# Side-chain swaps in a nanobody against SecY-interacting protein

The target was the SecY-interacting protein from Oceanospirillaceae: MTQSASTAQALDRFIDRVLEHQLQQAGRLPLIAFDTQWRSDCYQSEADAGTPTQWRPVRQADISDLFERIGLALEQPIHPDIVTFYSRYWSDPLPALHQSDRLTLLQLWNPEDGERLRSNLLGHALMKTRQKQPLTLFFATTEPDDMFISLNNNDGSVWLEAPGKKPLRKIADSLTAFLDALQPDTLQDQE

The starting binder was a nanobody: QVQLVESGGGLVQAGDSLRLSCAASGRMGGVLALGWFRQAPGKERERVASISTSGGSTDYADSVKGRFTISRDNAKRTLYLQMNTLKPEDTAVYYCAAMYFLFYDYWGQGTQVTVSS

Folding the sequences together gives this model.
């Protein structure tokens, strides 16, 4: 399974901007209800079930075969940028701005979340195949109109898409370039 | 995972109003949208209304615009569908659903709404 050093470094830079922005705007890390049945390394401390605790994005420590399994099911390898994007950090979804447009970067909270992502990526890929469109792999959602942002698996270019349609327009040459152009937005507390 | 339980369905006359509720429990973090769907006998399930969790943005099927309103109460972890000026065509099982990535993967059991002439 191949990863991307340039995307890893861009992610690290973006996460640094997220954390700096969060501390500047809110003075603390975001809060989320502690869920004993949905554990994550993102929690900064243990808490009683259902009570707020701080969280942040953290590096994944374990090696996963998630994207190897996705690639086998799709009969083609998954682009290293997507593998790196979902495999480098545990995190809740991250709000961001691209050229003043709001978006939400998808991330994985824990290993079980990875199986949910696998199911969704496979469903998306099968729809693209049935519609004779190129394989794209989503990694962010946008507002308005419930559009999403995807990576073309062949060349790594980044596109705006709407459900059921071919990609609408190219927005970056690579995931690395896209991530380096992002501005963080403030993480809201989750109860 | 998130669990969703619908309530508030029933038998009503054309022109009446109903409010459906969807109680959410379990993990809500990572849910990007909540939605109401319906399925009439012999028809495919269709989206009725949706609301994003990040911005509160709403969307409606054309057949219900101006008559139905989706809303949520985050403190009570409850999603609502206010259905006004009901028509026999609104007869269906109504489902609450949650979207984590691009698809609505988590569904309630449904609540029946029947609108008689």

The site combined a hydrophobic patch (Leu106, Leu108, Leu117, Phe138, Phe148), a helix bearing Arg116, Asn120 and His124, an acidic loop from Glu143 to Asp146, and loops carrying Trp38 and Pro93. Of the binder's three recognition loops, CDR3 covered the patch and helix, CDR2 met the acidic loop, and CDR1 lay against Trp38 and Pro93.

All structures and binding outcomes here were predicted by computation, and none came from an assay. Each round altered the incumbent, the best design so far. Swapped residues are the binder's and their contacts the target's, numbered sequentially along each chain rather than by antibody convention.

## Round 1

The opening swaps were glycine 30 to glutamate and leucine 102 to glycine. Gly30 had grazed Asp92 and Pro93; Leu102 had rested on Phe138 and Phe148, its backbone hydrogen-bonded to Asn120. Predicted affinity fell sharply. The binder shifted, Gly102 lost those contacts, and Glu30 sat near Asp92 and Asp113. Lost hydrophobic burial and charge repulsion probably both contributed.

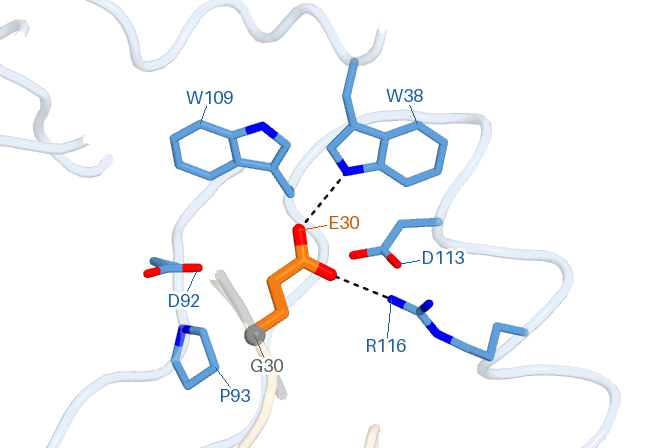
Glycine 30 to glutamate near target Asp92 and Asp113, with the old residue gray, the new orange and the target's blue. In every panel, a dashed line is a polar contact in that particular model; some don't hold up in repeat predictions, and the text doesn't count them.

## Round 2

This round changed arginine 27 to glycine and phenylalanine 101 to leucine. Arg27 had leaned on Trp38, while Phe101 had spanned the hydrophobic patch and helix. The variant was predicted to bind worse. In a shifted pose, Gly27 only brushed Trp38, and Leu101 no longer fitted against Leu108, Arg116 or Asn120, suggesting that leucine underfilled the space.

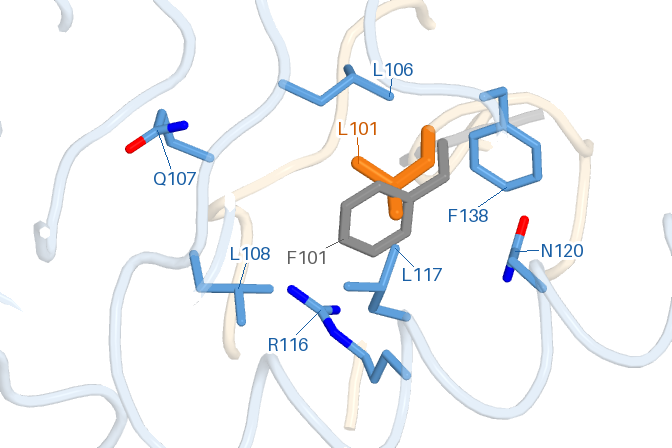
Phenylalanine 101 to leucine among target Leu106, Leu117 and Phe138.

## Round 3

A single swap, leucine 32 to tryptophan, replaced a side chain lying against Pro93. It came out behind in the prediction. Trp32 kept Pro93 and added Leu106 and Thr141, so the contacts did not explain the decline.

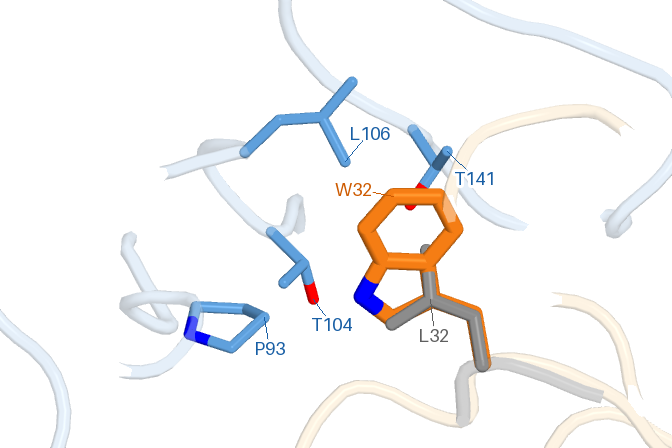
Leucine 32 to tryptophan beside target Pro93, Leu106 and Thr141.

## Round 4

Serine 52 to threonine altered a CDR2 residue hydrogen-bonded to Glu143. The swap was predicted to strengthen binding and entered the incumbent. Thr52 kept the bond and nestled against Glu143, Pro144 and Asp145, while binder Ser50 gained a bond to Asp145. The added methyl group plausibly improved the fit enough to outweigh two lost CDR3 backbone bonds to Asn120.

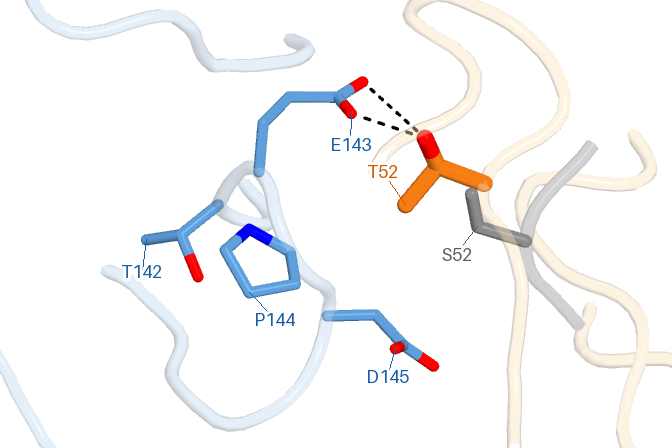
Serine 52 to threonine against target Glu143, Pro144 and Asp145.

## Round 5

Arginine 27 to methionine accompanied phenylalanine 101 to leucine. Arg27 had touched Trp38, close to the similarly charged Arg116, and Phe101 had occupied the hydrophobic patch. The pair was predicted to bind far worse. Met27 retained Trp38, but Leu101 held only Leu106 and Leu117, and CDR2 lost bonds to Glu143. The missing ring was again a likely cause, though never tested alone.

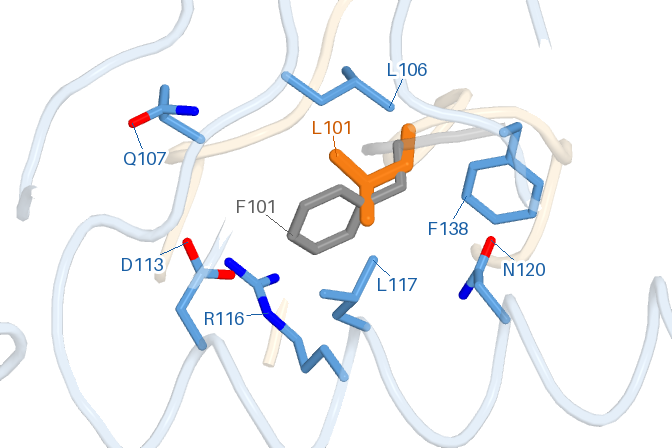
Phenylalanine 101 to leucine near target Leu106, Arg116 and Leu117.

## Round 6

Next came threonine 52 to asparagine and phenylalanine 103 to leucine. Thr52 had engaged the acidic loop, and Phe103 had lain along Asn120 and His124. By the model, this variant was less likely to bind. Asn52 kept only Asp145, while Leu103 gained a backbone bond to Asn120 but lost His124. Either loss could have been responsible.

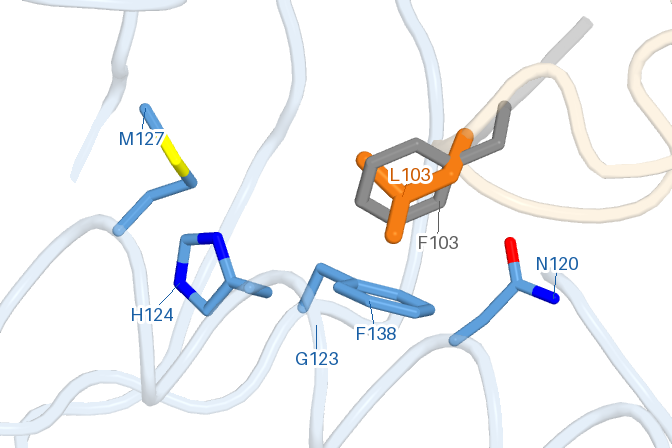
Phenylalanine 103 to leucine beside target Asn120 and His124.

## Round 7

Glycine 30 to valine was paired with phenylalanine 103 to glycine. The Gly30 backbone had bonded to Asp92, and Phe103 had covered the helix. The design came out far behind in the prediction. Val30 lost that bond and Gly103 scarcely reached Asn120, so two separate attachments had probably loosened.

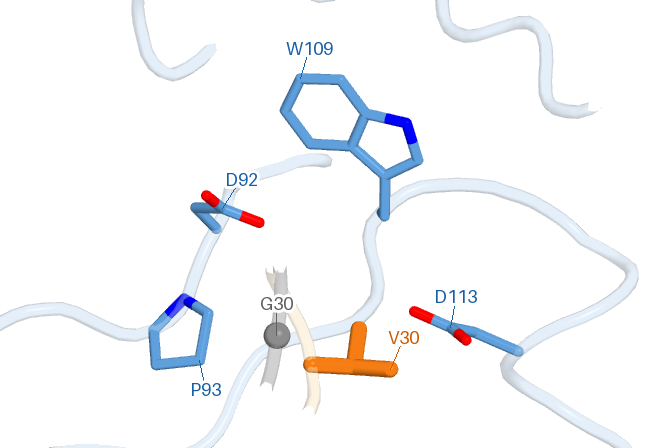
Glycine 30 to valine near target Asp92 and Pro93.

## Round 8

The swaps were glycine 30 to proline and threonine 52 to lysine, at residues bonded to Asp92 and Glu143 respectively. Predicted affinity fell. Yet Pro30 reached Trp38 and Trp109, and Lys52 formed salt bridges with Glu143 and Asp145. These gains may not have repaid the lost Asp92 bond, which proline's backbone cannot donate, or the cost of confining a flexible lysine.

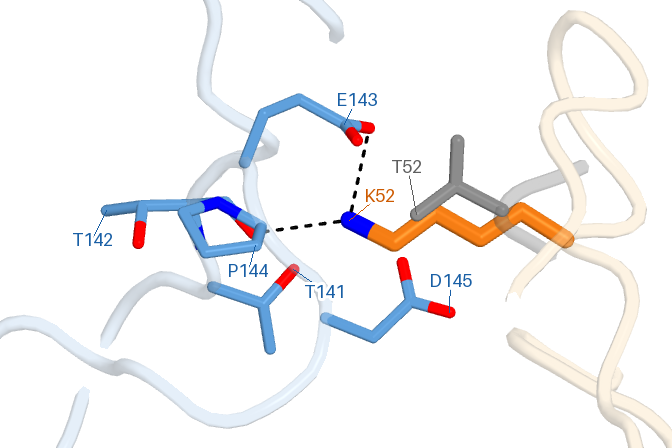
Threonine 52 to lysine beside target Thr142, Glu143 and Asp145.

## Round 9

Glycine 55 to serine added a side chain where the backbone had bonded to Glu143. Predicted binding was essentially unchanged, and the incumbent stayed. Ser55 also bonded to Glu143, apparently exchanging one polar contact for a comparable one.

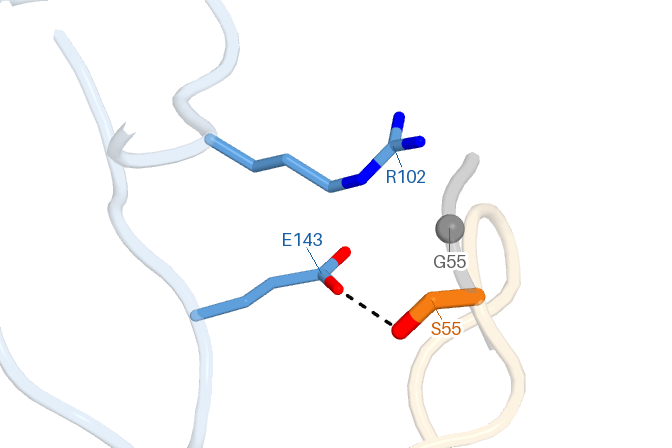
Glycine 55 to serine near target Arg102 and Glu143.

## Round 10

This round combined serine 54 to valine with methionine 99 to lysine. Ser54 had only skimmed Pro95, Thr104 and Glu143, as Met99 had Thr141 and Asp145. The variant was predicted to bind better and became the incumbent. Val54 settled on Pro95, Lys99 formed a salt bridge with Asp145, and both CDR3 backbone bonds to Asn120 returned. Each swap seemed to give a lightly engaged position complementary chemistry, but their contributions could not be separated.

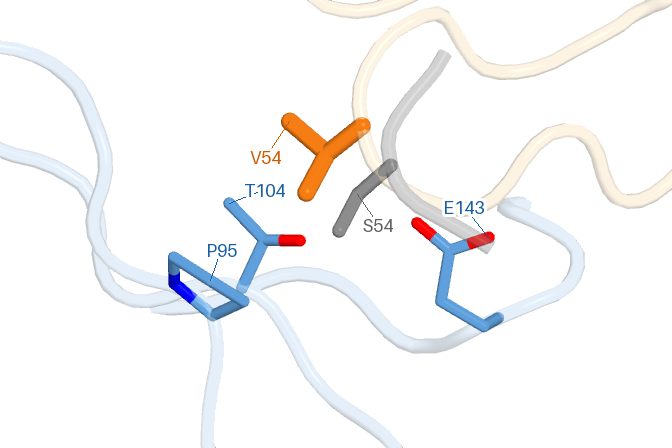
Serine 54 to valine beside target Pro95, Thr104 and Glu143.

## Round 11

Arginine 27 to glycine and tyrosine 106 to phenylalanine altered residues resting on Trp38 and Arg116 respectively. Predicted affinity held about level, and neither swap was kept. Gly27 bonded to Asp35 through its backbone, while Phe106 made no lasting contact. Binder Gln1 and Gly29 took up Trp38, perhaps compensating.

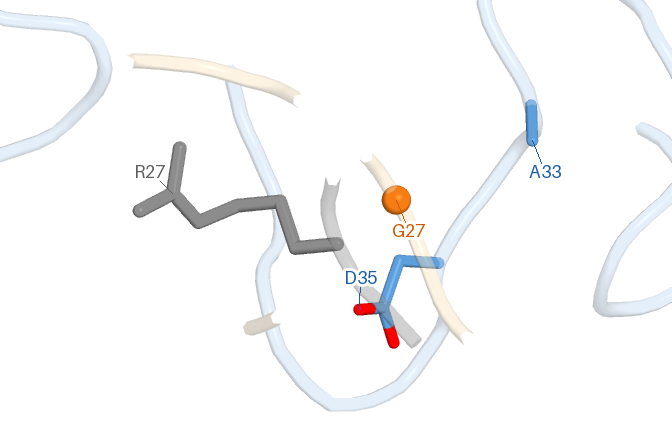
Arginine 27 to glycine near target Ala33 and Asp35, with the old binder laid onto the new pose.

## Round 12

Leucine 32 to tryptophan was tried with serine 57 to isoleucine. Leu32 had contacted Pro93 and Leu106; Ser57 had bonded to Glu143 and touched Pro144. The swaps were predicted to weaken binding greatly. The pose moved, leaving Trp32 on Thr141, and neither Ile57 nor binder Thr52 bonded to Glu143. Losing the hydroxyl probably compounded a swap already unfavorable alone.

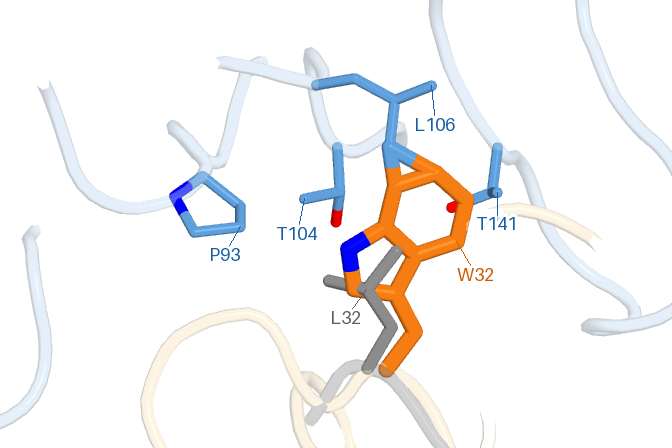
Leucine 32 to tryptophan among target Pro93, Leu106 and Thr141.

## Round 13

Serine 57 to methionine and lysine 99 to histidine replaced partners of Glu143 and Asp145 respectively. Predicted affinity dropped steeply. Both new residues made only glancing contact, although binder Arg47 gained a salt bridge to Asp145. Methionine lacks a hydroxyl and histidine is mostly uncharged, so both presumably suited the acidic loop less well.

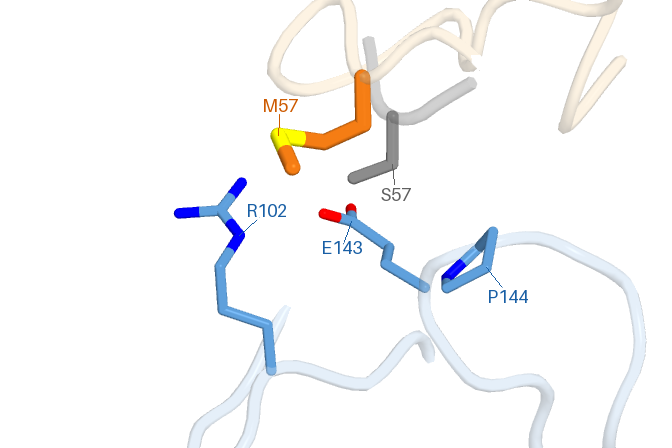
Serine 57 to methionine near target Glu143 and Pro144.

## Round 14

The next pair was serine 57 to tyrosine and phenylalanine 103 to leucine. Ser57 had bonded to Glu143, and Phe103 had covered Asn120, Gly123 and His124. The model made binding far less likely. Tyr57 kept only Pro144, Leu103 kept only Asn120, and binder Thr52 and Gly55 lost their Glu143 bonds. Bulk at position 57 may have disrupted CDR2 while leucine left the helix less covered.

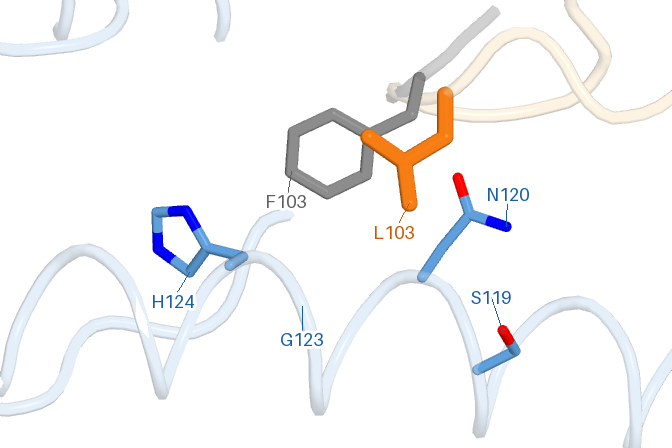
Phenylalanine 103 to leucine along target Asn120, Gly123 and His124.

## Round 15

Within CDR1, glycine 29 to threonine joined leucine 32 to isoleucine. Gly29 had lacked a stable contact, whereas Leu32 had touched Pro93 and Leu106. Predicted affinity rose, and both swaps entered the incumbent. Thr29 lay against target Ile32, Trp38 and Trp109, and the binder's own Ile32 added Thr141. Binder Arg27 and Arg47 gained salt bridges to Asp35 and Asp145 respectively. Broader contact probably helped, although neither swap was isolated.

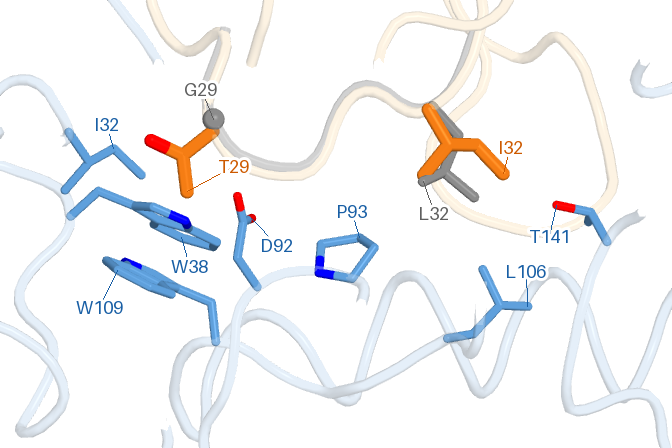
Glycine 29 to threonine and leucine 32 to isoleucine near target Trp38, Pro93, Trp109 and Thr141.

## Round 16

Tyrosine 100 to asparagine replaced a ring leaning on Arg116. The variant finished about even in the prediction and was not retained. Asn100 still touched Arg116 and added a hydrogen bond to it, suggesting that the ring was dispensable.

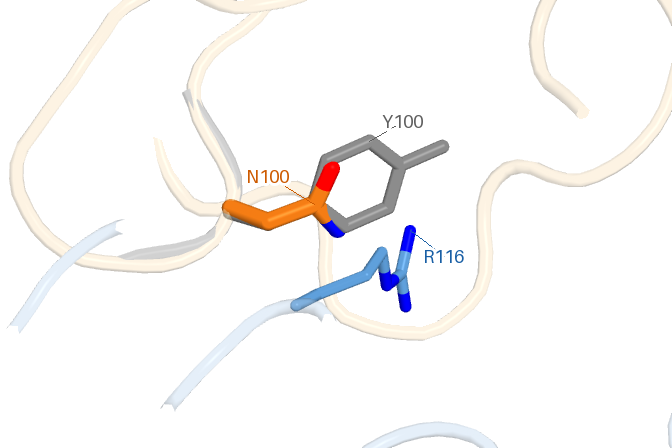
Tyrosine 100 to asparagine beside target Arg116.

## Round 17

Tyrosine 100 to methionine was combined with phenylalanine 101 to proline. Tyr100 had touched Arg116, and Phe101 had bridged patch and helix. This design was predicted to bind much worse. Met100 retained Arg116, but the pose shifted and Pro101 held only Leu106. Proline likely left the patch underfilled and constrained the CDR3 backbone, though methionine's share was unknown.

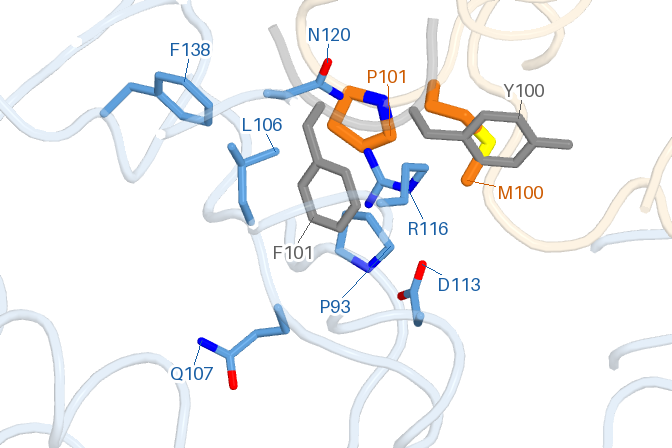
Tyrosine 100 to methionine and phenylalanine 101 to proline near target Leu106, Arg116 and Phe138.

## The final design and the target's preferences

The best design came from round 15 and was predicted to bind far better than the start. It carried the new residues Thr29, Ile32, Thr52, Val54 and Lys99.

Its sequence was: QVQLVESGGGLVQAGDSLRLSCAASGRMTGVIALGWFRQAPGKERERVASITTVGGSTDYADSVKGRFTISRDNAKRTLYLQMNTLKPEDTAVYYCAAKYFLFYDYWGQGTQVTVSS

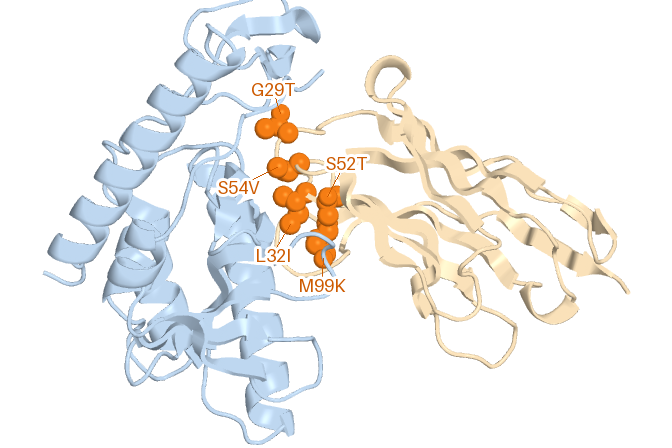
The final complex, with the target pale blue, the binder pale orange and side chains differing from the start as orange spheres.

The predictions favored a hydrophobic CDR3 core, with Phe101 and Leu102 on the target's patch, Phe103 along its helix, and backbone bonds to Asn120. Every design that shrank one of these three fell behind, even with leucine for phenylalanine, although each carried a second swap.

At the target's acidic loop, the model preferred small hydroxyl side chains, Thr52 and Ser57, facing Glu143, and a positive Lys99 facing Asp145. Around the edges it favored compact branched residues: Val54 on Pro95, Thr29 against Trp38 and Trp109, and binder Ile32 on Pro93. Binder positions 27, 55, 100 and 106 tolerated some change.

The predictions argued against tryptophan at binder position 32, bulk at 57, and replacing Gly30 or Thr52, although only the first was tested alone. Added contacts, even salt bridges, did not reliably raise predicted affinity; the gains came from swaps that extended the fit while retaining the CDR3 side chains of the core and the bonds to Glu143.